# Editing a nanobody against a bacterial deaminase-reductase domain protein

The surface covered by this nanobody (VHH) was a patchwork of loops and short helical stretches, with nonpolar side chains lying among charged ones. It belonged to a bifunctional deaminase-reductase C-terminal domain-containing protein from an Actinomycetota bacterium, and the sequence used may be just one domain of that protein. All structures and effects on binding described here were computed, not measured.

Target sequence: MSSADRGPQSARVIANMVISPNGATILGESSMPLSSPADRRRFHEIRSLARAIAIGGSTFRSEPYTDLPVPVYVASRKLPQQPGVNIYDESPSTLVERALREVGSPVLVEGGVEFVKPLLEKEIINRFFLTRSAIQGDAGFVEIDRCLTNYICVTSEIVDEDRFEIWEPREQI

Starting nanobody: QVQLQESGGGLVQAGGSLRLSCAASGSISSNSVAGWYRQAPGKQREFVAISYREYTAYAGSVKGRFTISRDNAKNTVYLQMNSLEPEDTAVYYCNVFDIDAAYWGQGTQVTVSA

Predicted complex (target, then binder):
């Protein structure tokens, strides 16, 4: 089995992030305009593997997460309960563990930055899909390489000026 | 099913200008990302410009010379290209996508002579 076939289904927690050359993860209140057409295809392929999606409240408010074929879990202190969405005032790690327990693996983490960072720090994310975009953003800045110090890049590929990377915890390799 | 058709390409001397148009056969959401990409012979396709709501972004090589704009009433995306250089020679592709779907045009040739 190739390294590409060691896919997210062997991992409990996967994550997906697009980052600009300037460290931004947002342009115009959304991550969507940072994606290339190639990255959008990759994004949908990654989503198709998930049993559940976990996100922060800011991402839920700025991105369309209704009508997805899997349960969505949202970490928020401010959002009211809504039909079809599982909203909890919980830490990112607690929310992900809840999703794993209630629905199963893999759980896909889609951001934002403040939701993802503690999960990387605690090595809860077993496979991190990172797209380094050619498009400059304007918000949601992160020093992603600092967040990945306990991770190793296991694949790297350039497609249409984007760099598609997969990172895994160093000790799992 | 939205179809995209680029037009406005052609032969122009260096320093000249062209305006590319990308007409959609159906309605384009204002929340979609519209963009221009280009591919020169023997090279990978590269990002040129995108438009998303009131936001735009450009490749460094074209910033200040190219301007993307949209006319949502006409379902059309434009690329104004000024101060053209021979290295701008490429096939230019329009792309539009949202959360659900992505569409490409067939491309329009731009050739900049010295």
């Amino acid at each position: 089995m190739s390294s590409a076939d060691r896919g997210p289904q062997s991992a409990r927690v996967i994550a997906n992030m697009v980052i600009s050359p300037n460290g931004a993860t947002i342009l115009g209140e959304s991550s969507m305009p940072l994606s290339s057409p190639a990255d959008r295809r990759r994004f949908h392929e990654i989503r198709s593997l998930a049993r559940a999606i976990a996100i922060g409240g800011s991402t839920f408010r700025s991105e369309p997460y209704t009508d997805l074929p899997v349960p969505v879990y949202v970490a928020s202190r401010k959002l009211p309960q809504q039909p079809g969405v599982n909203i909890y005032d919980e830490s990112p790690s607690t929310l992900v563990e809840r999703a794993l327990r209630e629905v199963g693996s893999p759980v896909l983490v889609e951001g934002g930055v403040e939701f993802v960072k503690p999960l990387l720090e605690k090595e809860i994310i077993n496979r991190f899909f990172l797209t380094r975009s050619a498009i400059q953003g304007d918000a949601g800045f992160v020093e992603i390489d600092r967040c990945l110090t306990n991770y190793i890049c296991v694949t790297s590929e350039i497609v249409d000026e984007d760099r598609f990377e997969i990172w895994e915890p160093r000790e799992q390799i | 099913q939205v179809q995209l058709q680029e037009s406005g390409g052609g032969l122009v001397q260096a320093g000249g200008s062209l305006r590319l148009s990308c007409a959609a056969s159906g309605s384009i959401s204002s929340n979609s990302v519209a963009g221009w990409y280009r591919q020169a012979p023997g090279k990978q396709r590269e990002f040129v410009a995108i438009s998303y709501r009131e936001y735009t972004a450009y490749a460094g090589s074209v910033k200040g010379r190219f301007t993307i704009s949209r006319d949502n009433a006409k379902n059309t995306v434009y690329l104004q290209m000024n101060s053209l250089e021979p290295e701008d020679t490429a096939v230019y592709y329009c792309n539009v996508f949202d959360i659900d779907a992505a569409y490409w045009g067939q491309g329009t040739q731009v050739t900049v002579s010295a």

Residues are numbered sequentially along each chain, not by an antibody scheme. At the start, the binder's CDR1 and CDR2 loops lay against target L27, G28, S30, M32, P33 and I135. CDR3 reached target M32, S35, P37, R40 and H44, while framework residues met target P37, I135, D160 and E161. Each variant was made from the current lead, initially this starting design, and compared with it.

Variant 1. A101T, in CDR3, was predicted to be harmless. Neither alanine nor threonine made a lasting contact with the target, so the added hydroxyl and branching apparently had nothing to act on. The edit was not kept.

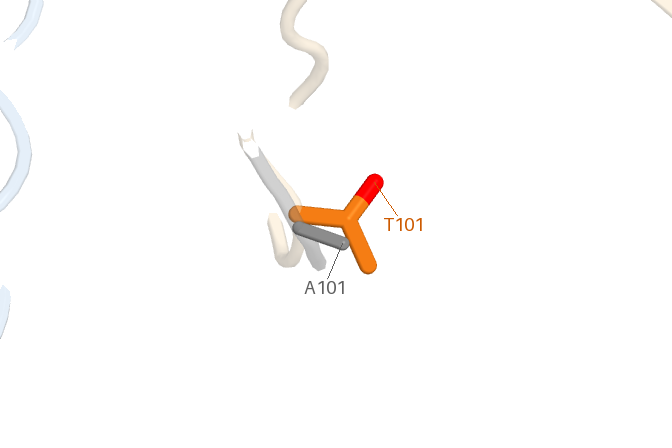
A101T, with no target residue near enough to draw; in the close-ups the old side chain is gray, the new one orange and target residues blue. Throughout, dashed lines are the polar contacts of just the one model drawn; the text follows the consensus of the predictions, so the two can differ.

Variant 2. R53Q, in CDR2, was predicted to impair binding and was dropped. Arginine had only grazed target G28, and glutamine made no stable contact. Elsewhere, binder I99 lost its backbone hydrogen bond with target H44. So faint a contact at the edited site hardly explained the cost, but the positive charge may have mattered, since G28 adjoins the target's acidic E29.

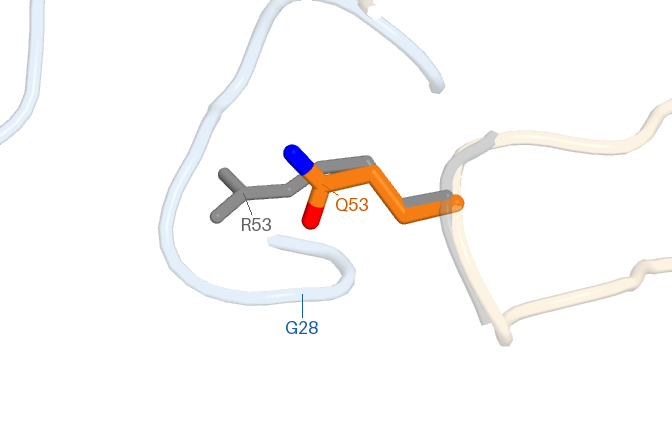
R53Q beside target G28.

Variant 3. For I99P, in CDR3, the predicted effect was neutral. Isoleucine had made backbone hydrogen bonds with target R40 and H44, whereas proline rested against target M32 and P64. Proline restricts the backbone and has no amide hydrogen to donate, but the new nonpolar packing may have offset the lost bonds. The current lead stayed as it was.

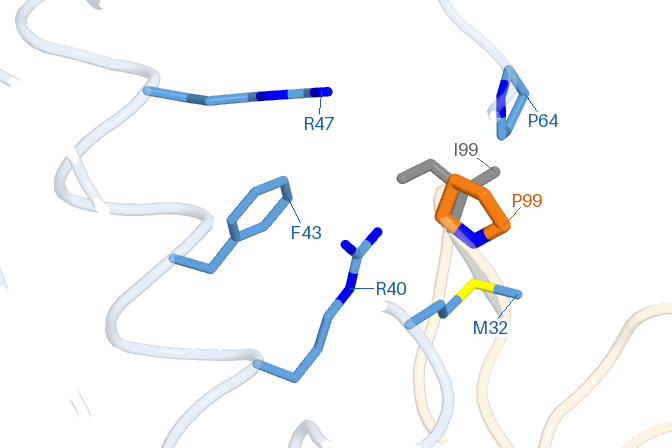
I99P with target M32, R40, F43, R47 and P64.

Variant 4. S32A, in CDR1, was expected to leave binding about the same and was not adopted. This binder position had no consistent contact with the target as either serine or alanine, which suggested that its hydroxyl contributed little.

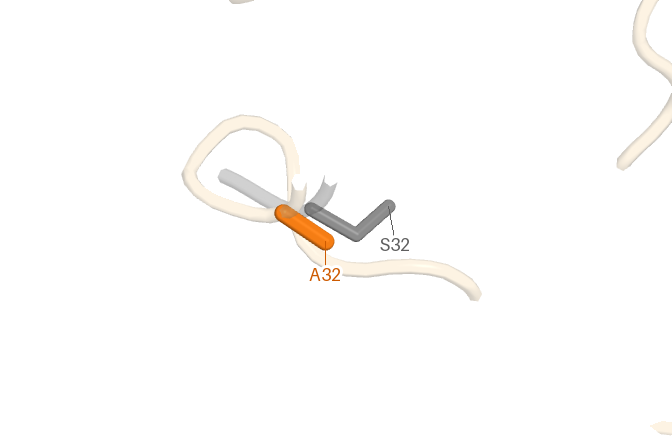
S32A, with no target residue close enough to be shown.

Variant 5. With V33I, in CDR1, the design was expected to be a weaker binder. Isoleucine sat against target M32 and P33, as valine had. Nearby, binder Y52 gave up target M32 and picked up G28, and binder R53 formed a salt bridge with target E29. The extra carbon may have crowded a snug site and shifted the tyrosine, although the contacts alone did not establish that. Valine stayed.

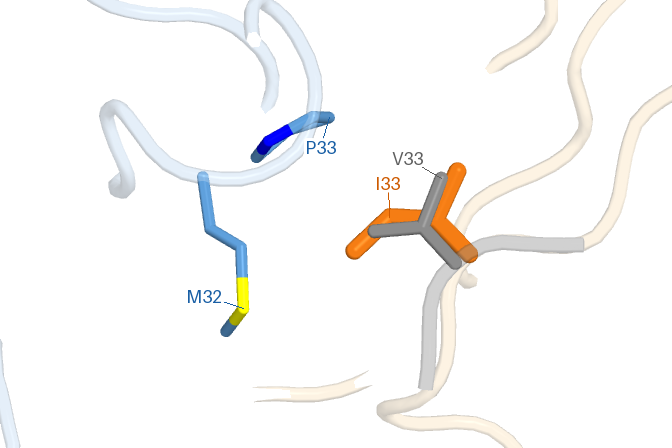
V33I against target M32 and P33.

Variant 6. I99L, in CDR3, was predicted to be harmless. Leucine preserved the backbone hydrogen bonds with target R40 and H44 and added packing against target M32 and P64. The longer set of contacts brought no clear advantage, and together with the proline result it suggested that this position accepted several nonpolar shapes. The edit was not carried forward.

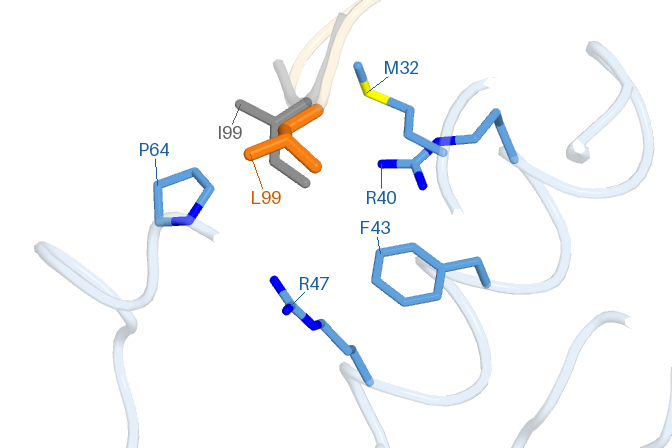
I99L among target M32, R40, F43, R47 and P64.

Variant 7. The predicted effect of F97K, in CDR3, was strongly negative. The phenylalanine had lain against target M32, S35 and R40. With lysine, the complex could not be modelled reliably, so no new contacts could be read from it. Replacing a flat nonpolar ring with a flexible, positively charged chain beside an arginine plausibly both removed packing and introduced repulsion. The edit was discarded.

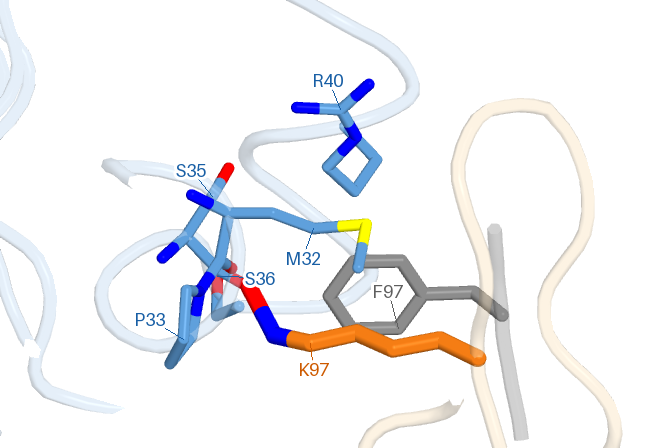
F97K with target M32, P33, S35, S36 and R40.

Variant 8. Y55S, in CDR2, was predicted to make little difference and was not kept. Tyrosine had covered target L27 and G28, while serine reached only L27. Binder I50 now touched L27 and binder Y52 touched G28, though binder N95 lost target P37. The neighboring CDR2 side chains seemed able to make up for the missing ring.

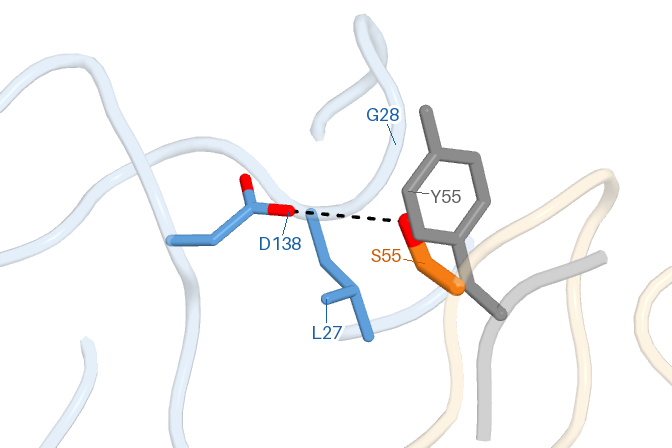
Y55S near target L27, G28 and D138.

Variant 9. R53K, in CDR2, was predicted to be harmless. Arginine's slight touch on target G28 disappeared, and lysine made no persistent contact of its own. Glutamine had lost the same touch and fared worse, so the charge shared by lysine and arginine was the likelier useful feature. Arginine remained in the current lead.

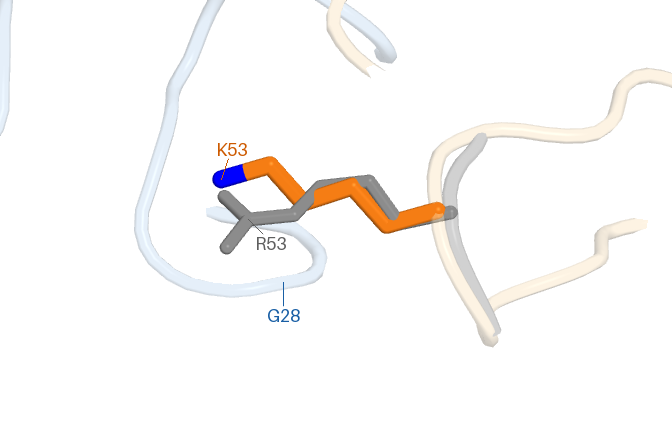
R53K beside target G28.

Variant 10. A102D, in CDR3, was predicted to improve binding. Alanine had made no stable contact, but aspartate formed a salt bridge with target R40. Binder N95 also hydrogen-bonded to R40, and framework Q44 settled against target D160 and bonded to its backbone. In exchange, binder N95 lost target P37, binder F97 lost target S35, and binder I99 lost its bond with target H44. Giving the positive R40 a negative partner was the most likely source of the gain. This variant became the current lead.

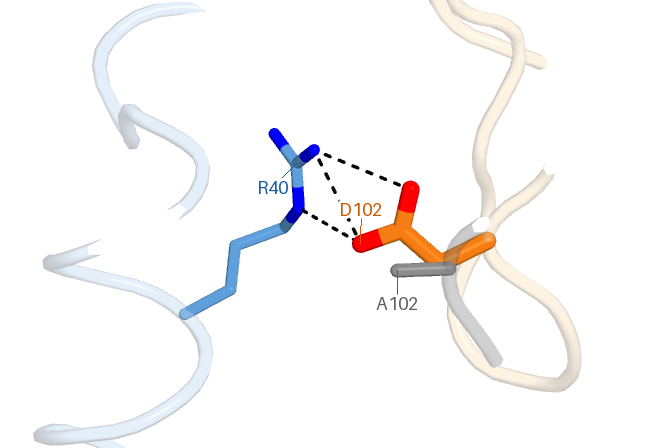
A102D with target R40.

Variant 11. F97L, in CDR3, was predicted to be harmful and was set aside. Phenylalanine had spanned target M32 and R40, whereas leucine touched P37 and R40 and missed M32. Binder D102 gained a salt bridge with target R41, but binder N95 lost its bond to target R40 and binder Q44 came away from target D160. A nonpolar side chain was apparently not enough without the ring's reach and flat face.

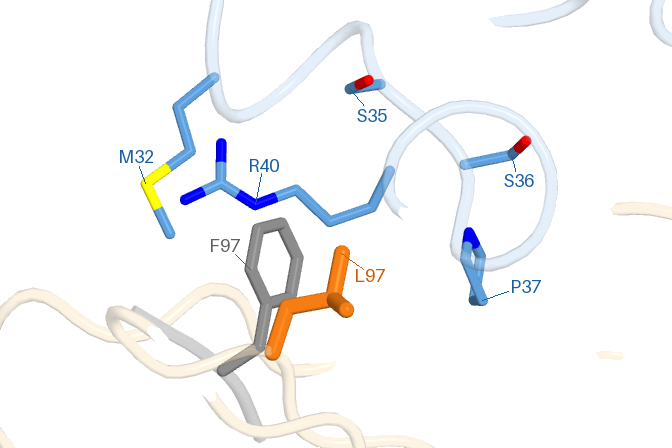
F97L with target M32, S35, S36, P37 and R40.

Variant 12. Y55S+D102W, in CDR2 and CDR3, was expected to give a much weaker binder. Serine again held target L27 but not G28. Tryptophan spread across target S35, S36, P37 and R40, but the salt bridge to R40 was gone, as was the hydrogen bond from binder N95. Because Y55S alone had been tolerated in the starting design, D102W was the likelier cause: broad packing seemed a poor substitute for the charge pair. Neither edit was kept.

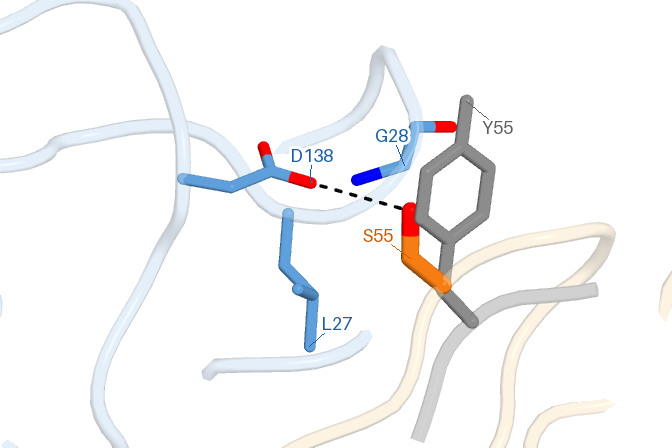
The Y55S edit near target L27, G28 and D138.

Variant 13. The predicted effect of F97M, in CDR3, was negative. Methionine stayed against target R40 but lost M32. Binder D102 and N95 both lost their polar links to R40, and binder Q44 lost its bond to the backbone of target D160, although binder I99 regained its bond with target H44. The rigid ring may have helped hold R40 where its partners could reach it, something a flexible chain did less well. Phenylalanine was retained.

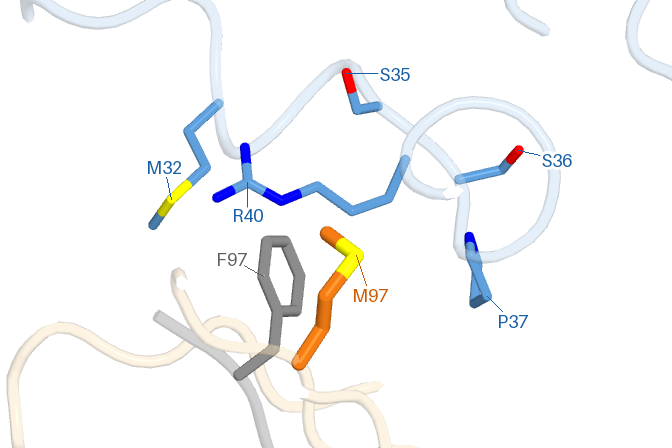
F97M with target M32, S35, S36, P37 and R40.

Variant 14. Y55A+A57S, both in CDR2, was predicted to be helpful. Alanine at 55 kept the tyrosine's contact with target L27 and gave up G28. At 57, where alanine had only brushed target L27, I135 and Q136, serine made a hydrogen bond to the Q136 backbone. A small hydroxyl suits an accessible backbone group, so this bond offered a reasonable explanation, but neither edit was tested alone and the credit could not be divided. Both were carried into the new current lead.

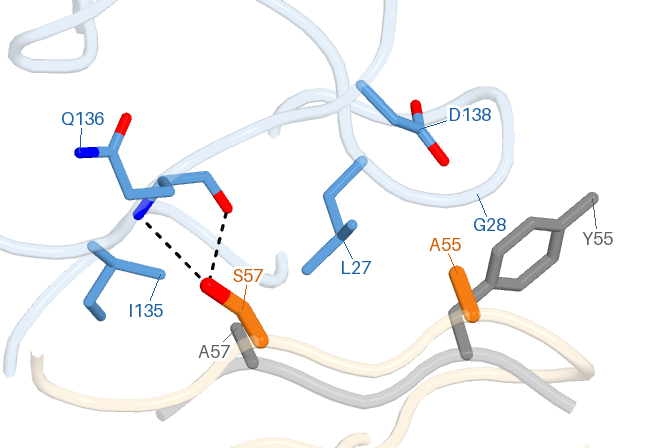
Y55A+A57S with target L27, G28, I135, Q136 and D138.

Variant 15. F97D+D102L, both in CDR3, was predicted to impair binding severely. Aspartate at 97 formed a salt bridge with target R40 but lost M32, and leucine at 102 traded the existing salt bridge for packing on target P37. Also lost were the links from binder R53 to target E29, binder N95 to target R40, and binder I99 to target F43. The two edits could not be separated, but swapping the acidic and nonpolar roles suggested that their placement around R40 mattered. The pair was rejected.

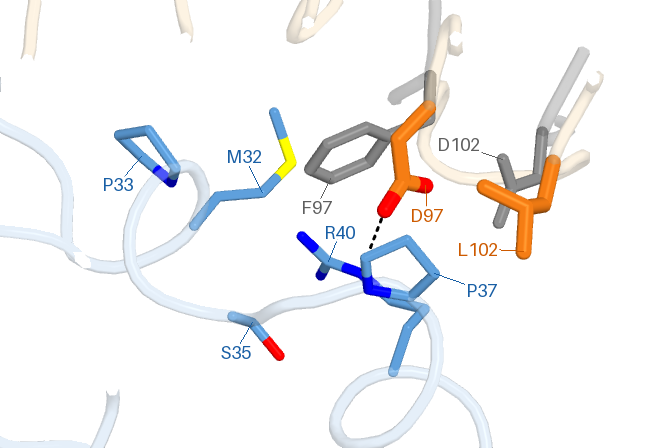
F97D+D102L with target M32, P33, S35, P37 and R40.

Variant 16. I50L+F97V, in CDR2 and CDR3, had a strongly negative predicted effect. Leucine at 50 kept isoleucine's contacts with target P33 and I135 and added L27. The short valine at 97 touched target R40 but not M32, and binder I99 lost target F43. Earlier replacements of the ring made F97V the natural suspect, though a cost from I50L could not be excluded. The current lead was unchanged.

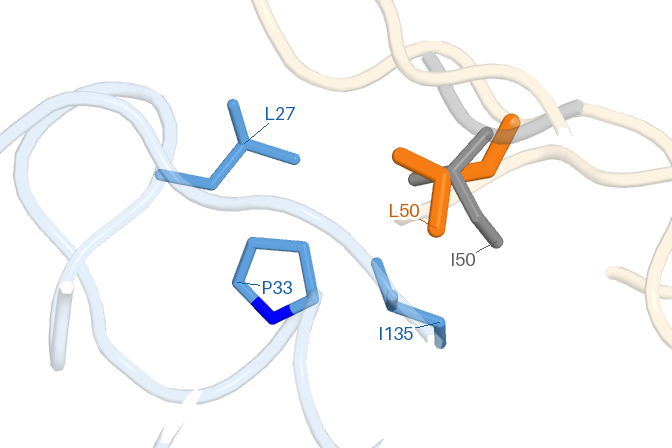
The I50L edit with target L27, P33 and I135.

Variant 17. F97L, now made in the lead carrying A55 and S57, was predicted to be very harmful. Leucine contacted only target R40, again missing M32. Binder R53 lost target E29, binder N95 lost target R40, and binder I99 lost target F43. The setback was larger than in variant 11, perhaps because this lead's wider network of contacts depended on the CDR3 ring for its positioning. The edit was not kept.

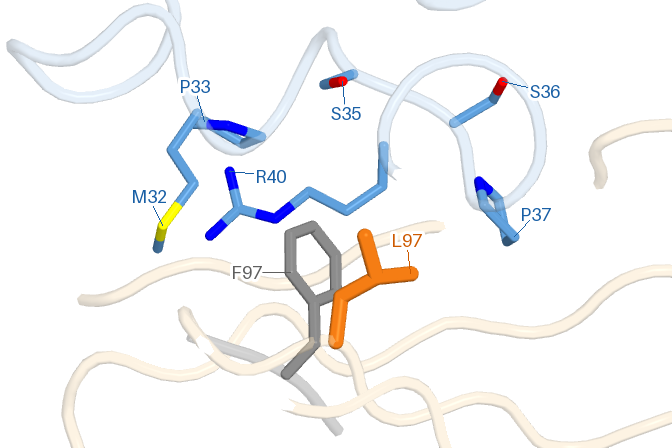
F97L with target M32, P33, S35, S36, P37 and R40.

Variant 18. R53K, also repeated in this lead, was predicted to be harmless. Here the CDR2 arginine had both a salt bridge with target E29 and a hydrogen bond to the backbone of target G28. Lysine kept only the salt bridge, again pointing to charge as the useful property. Elsewhere, framework R45 came against target P37 and close to the like-charged target R41. The edit was not adopted.

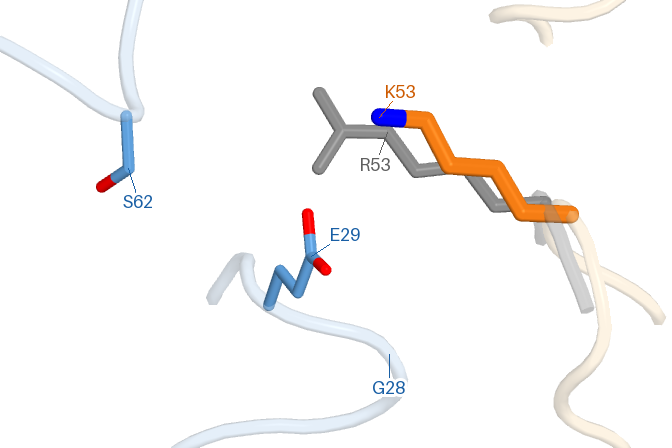
R53K with target G28, E29 and S62.

The best design overall was variant 14, which carried Y55A+A57S+A102D relative to the start. It was expected to be a much stronger binder than the starting nanobody, and its interface was modelled with confidence.

Final nanobody: QVQLQESGGGLVQAGGSLRLSCAASGSISSNSVAGWYRQAPGKQREFVAISYREATSYAGSVKGRFTISRDNAKNTVYLQMNSLEPEDTAVYYCNVFDIDADYWGQGTQVTVSA

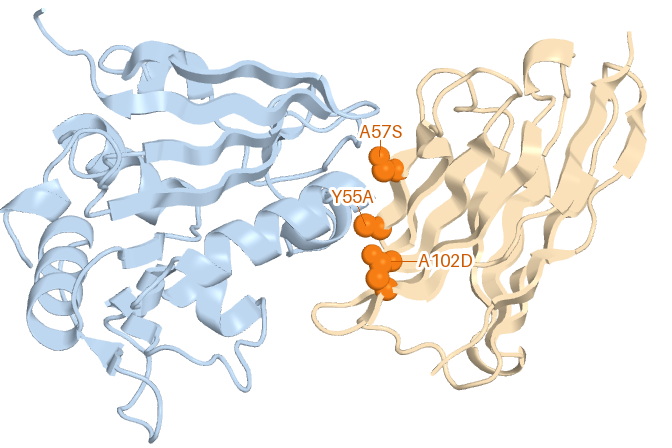
The whole final complex, with the target pale blue, the binder pale orange and side chains that differ from the start as orange spheres.

The predictions favored a binder organized around target R40 and M32: phenylalanine at binder position 97 lying against both, and aspartate at 102 pairing with R40, accompanied by a hydrogen bond from binder N95. On the neighboring surface, they favored valine over isoleucine at binder 33 against target M32 and P33, and arginine or lysine at binder 53 near target E29. They also favored alanine at binder 55 together with serine at 57, which reached the backbone of target Q136. Binder 32, 99 and 101 tolerated the edits tried without gaining from them.

Binder I50 and Y52 on target P33, Y37 and W104 on target P37, and F47 on target I135 supplied further modelled packing, though none was tested alone. The predictions argued against removing the positive charge at binder 53, against trading the acid at 102 for nonpolar bulk, and above all against replacing the ring at 97 with an aliphatic, sulfur-containing or charged side chain.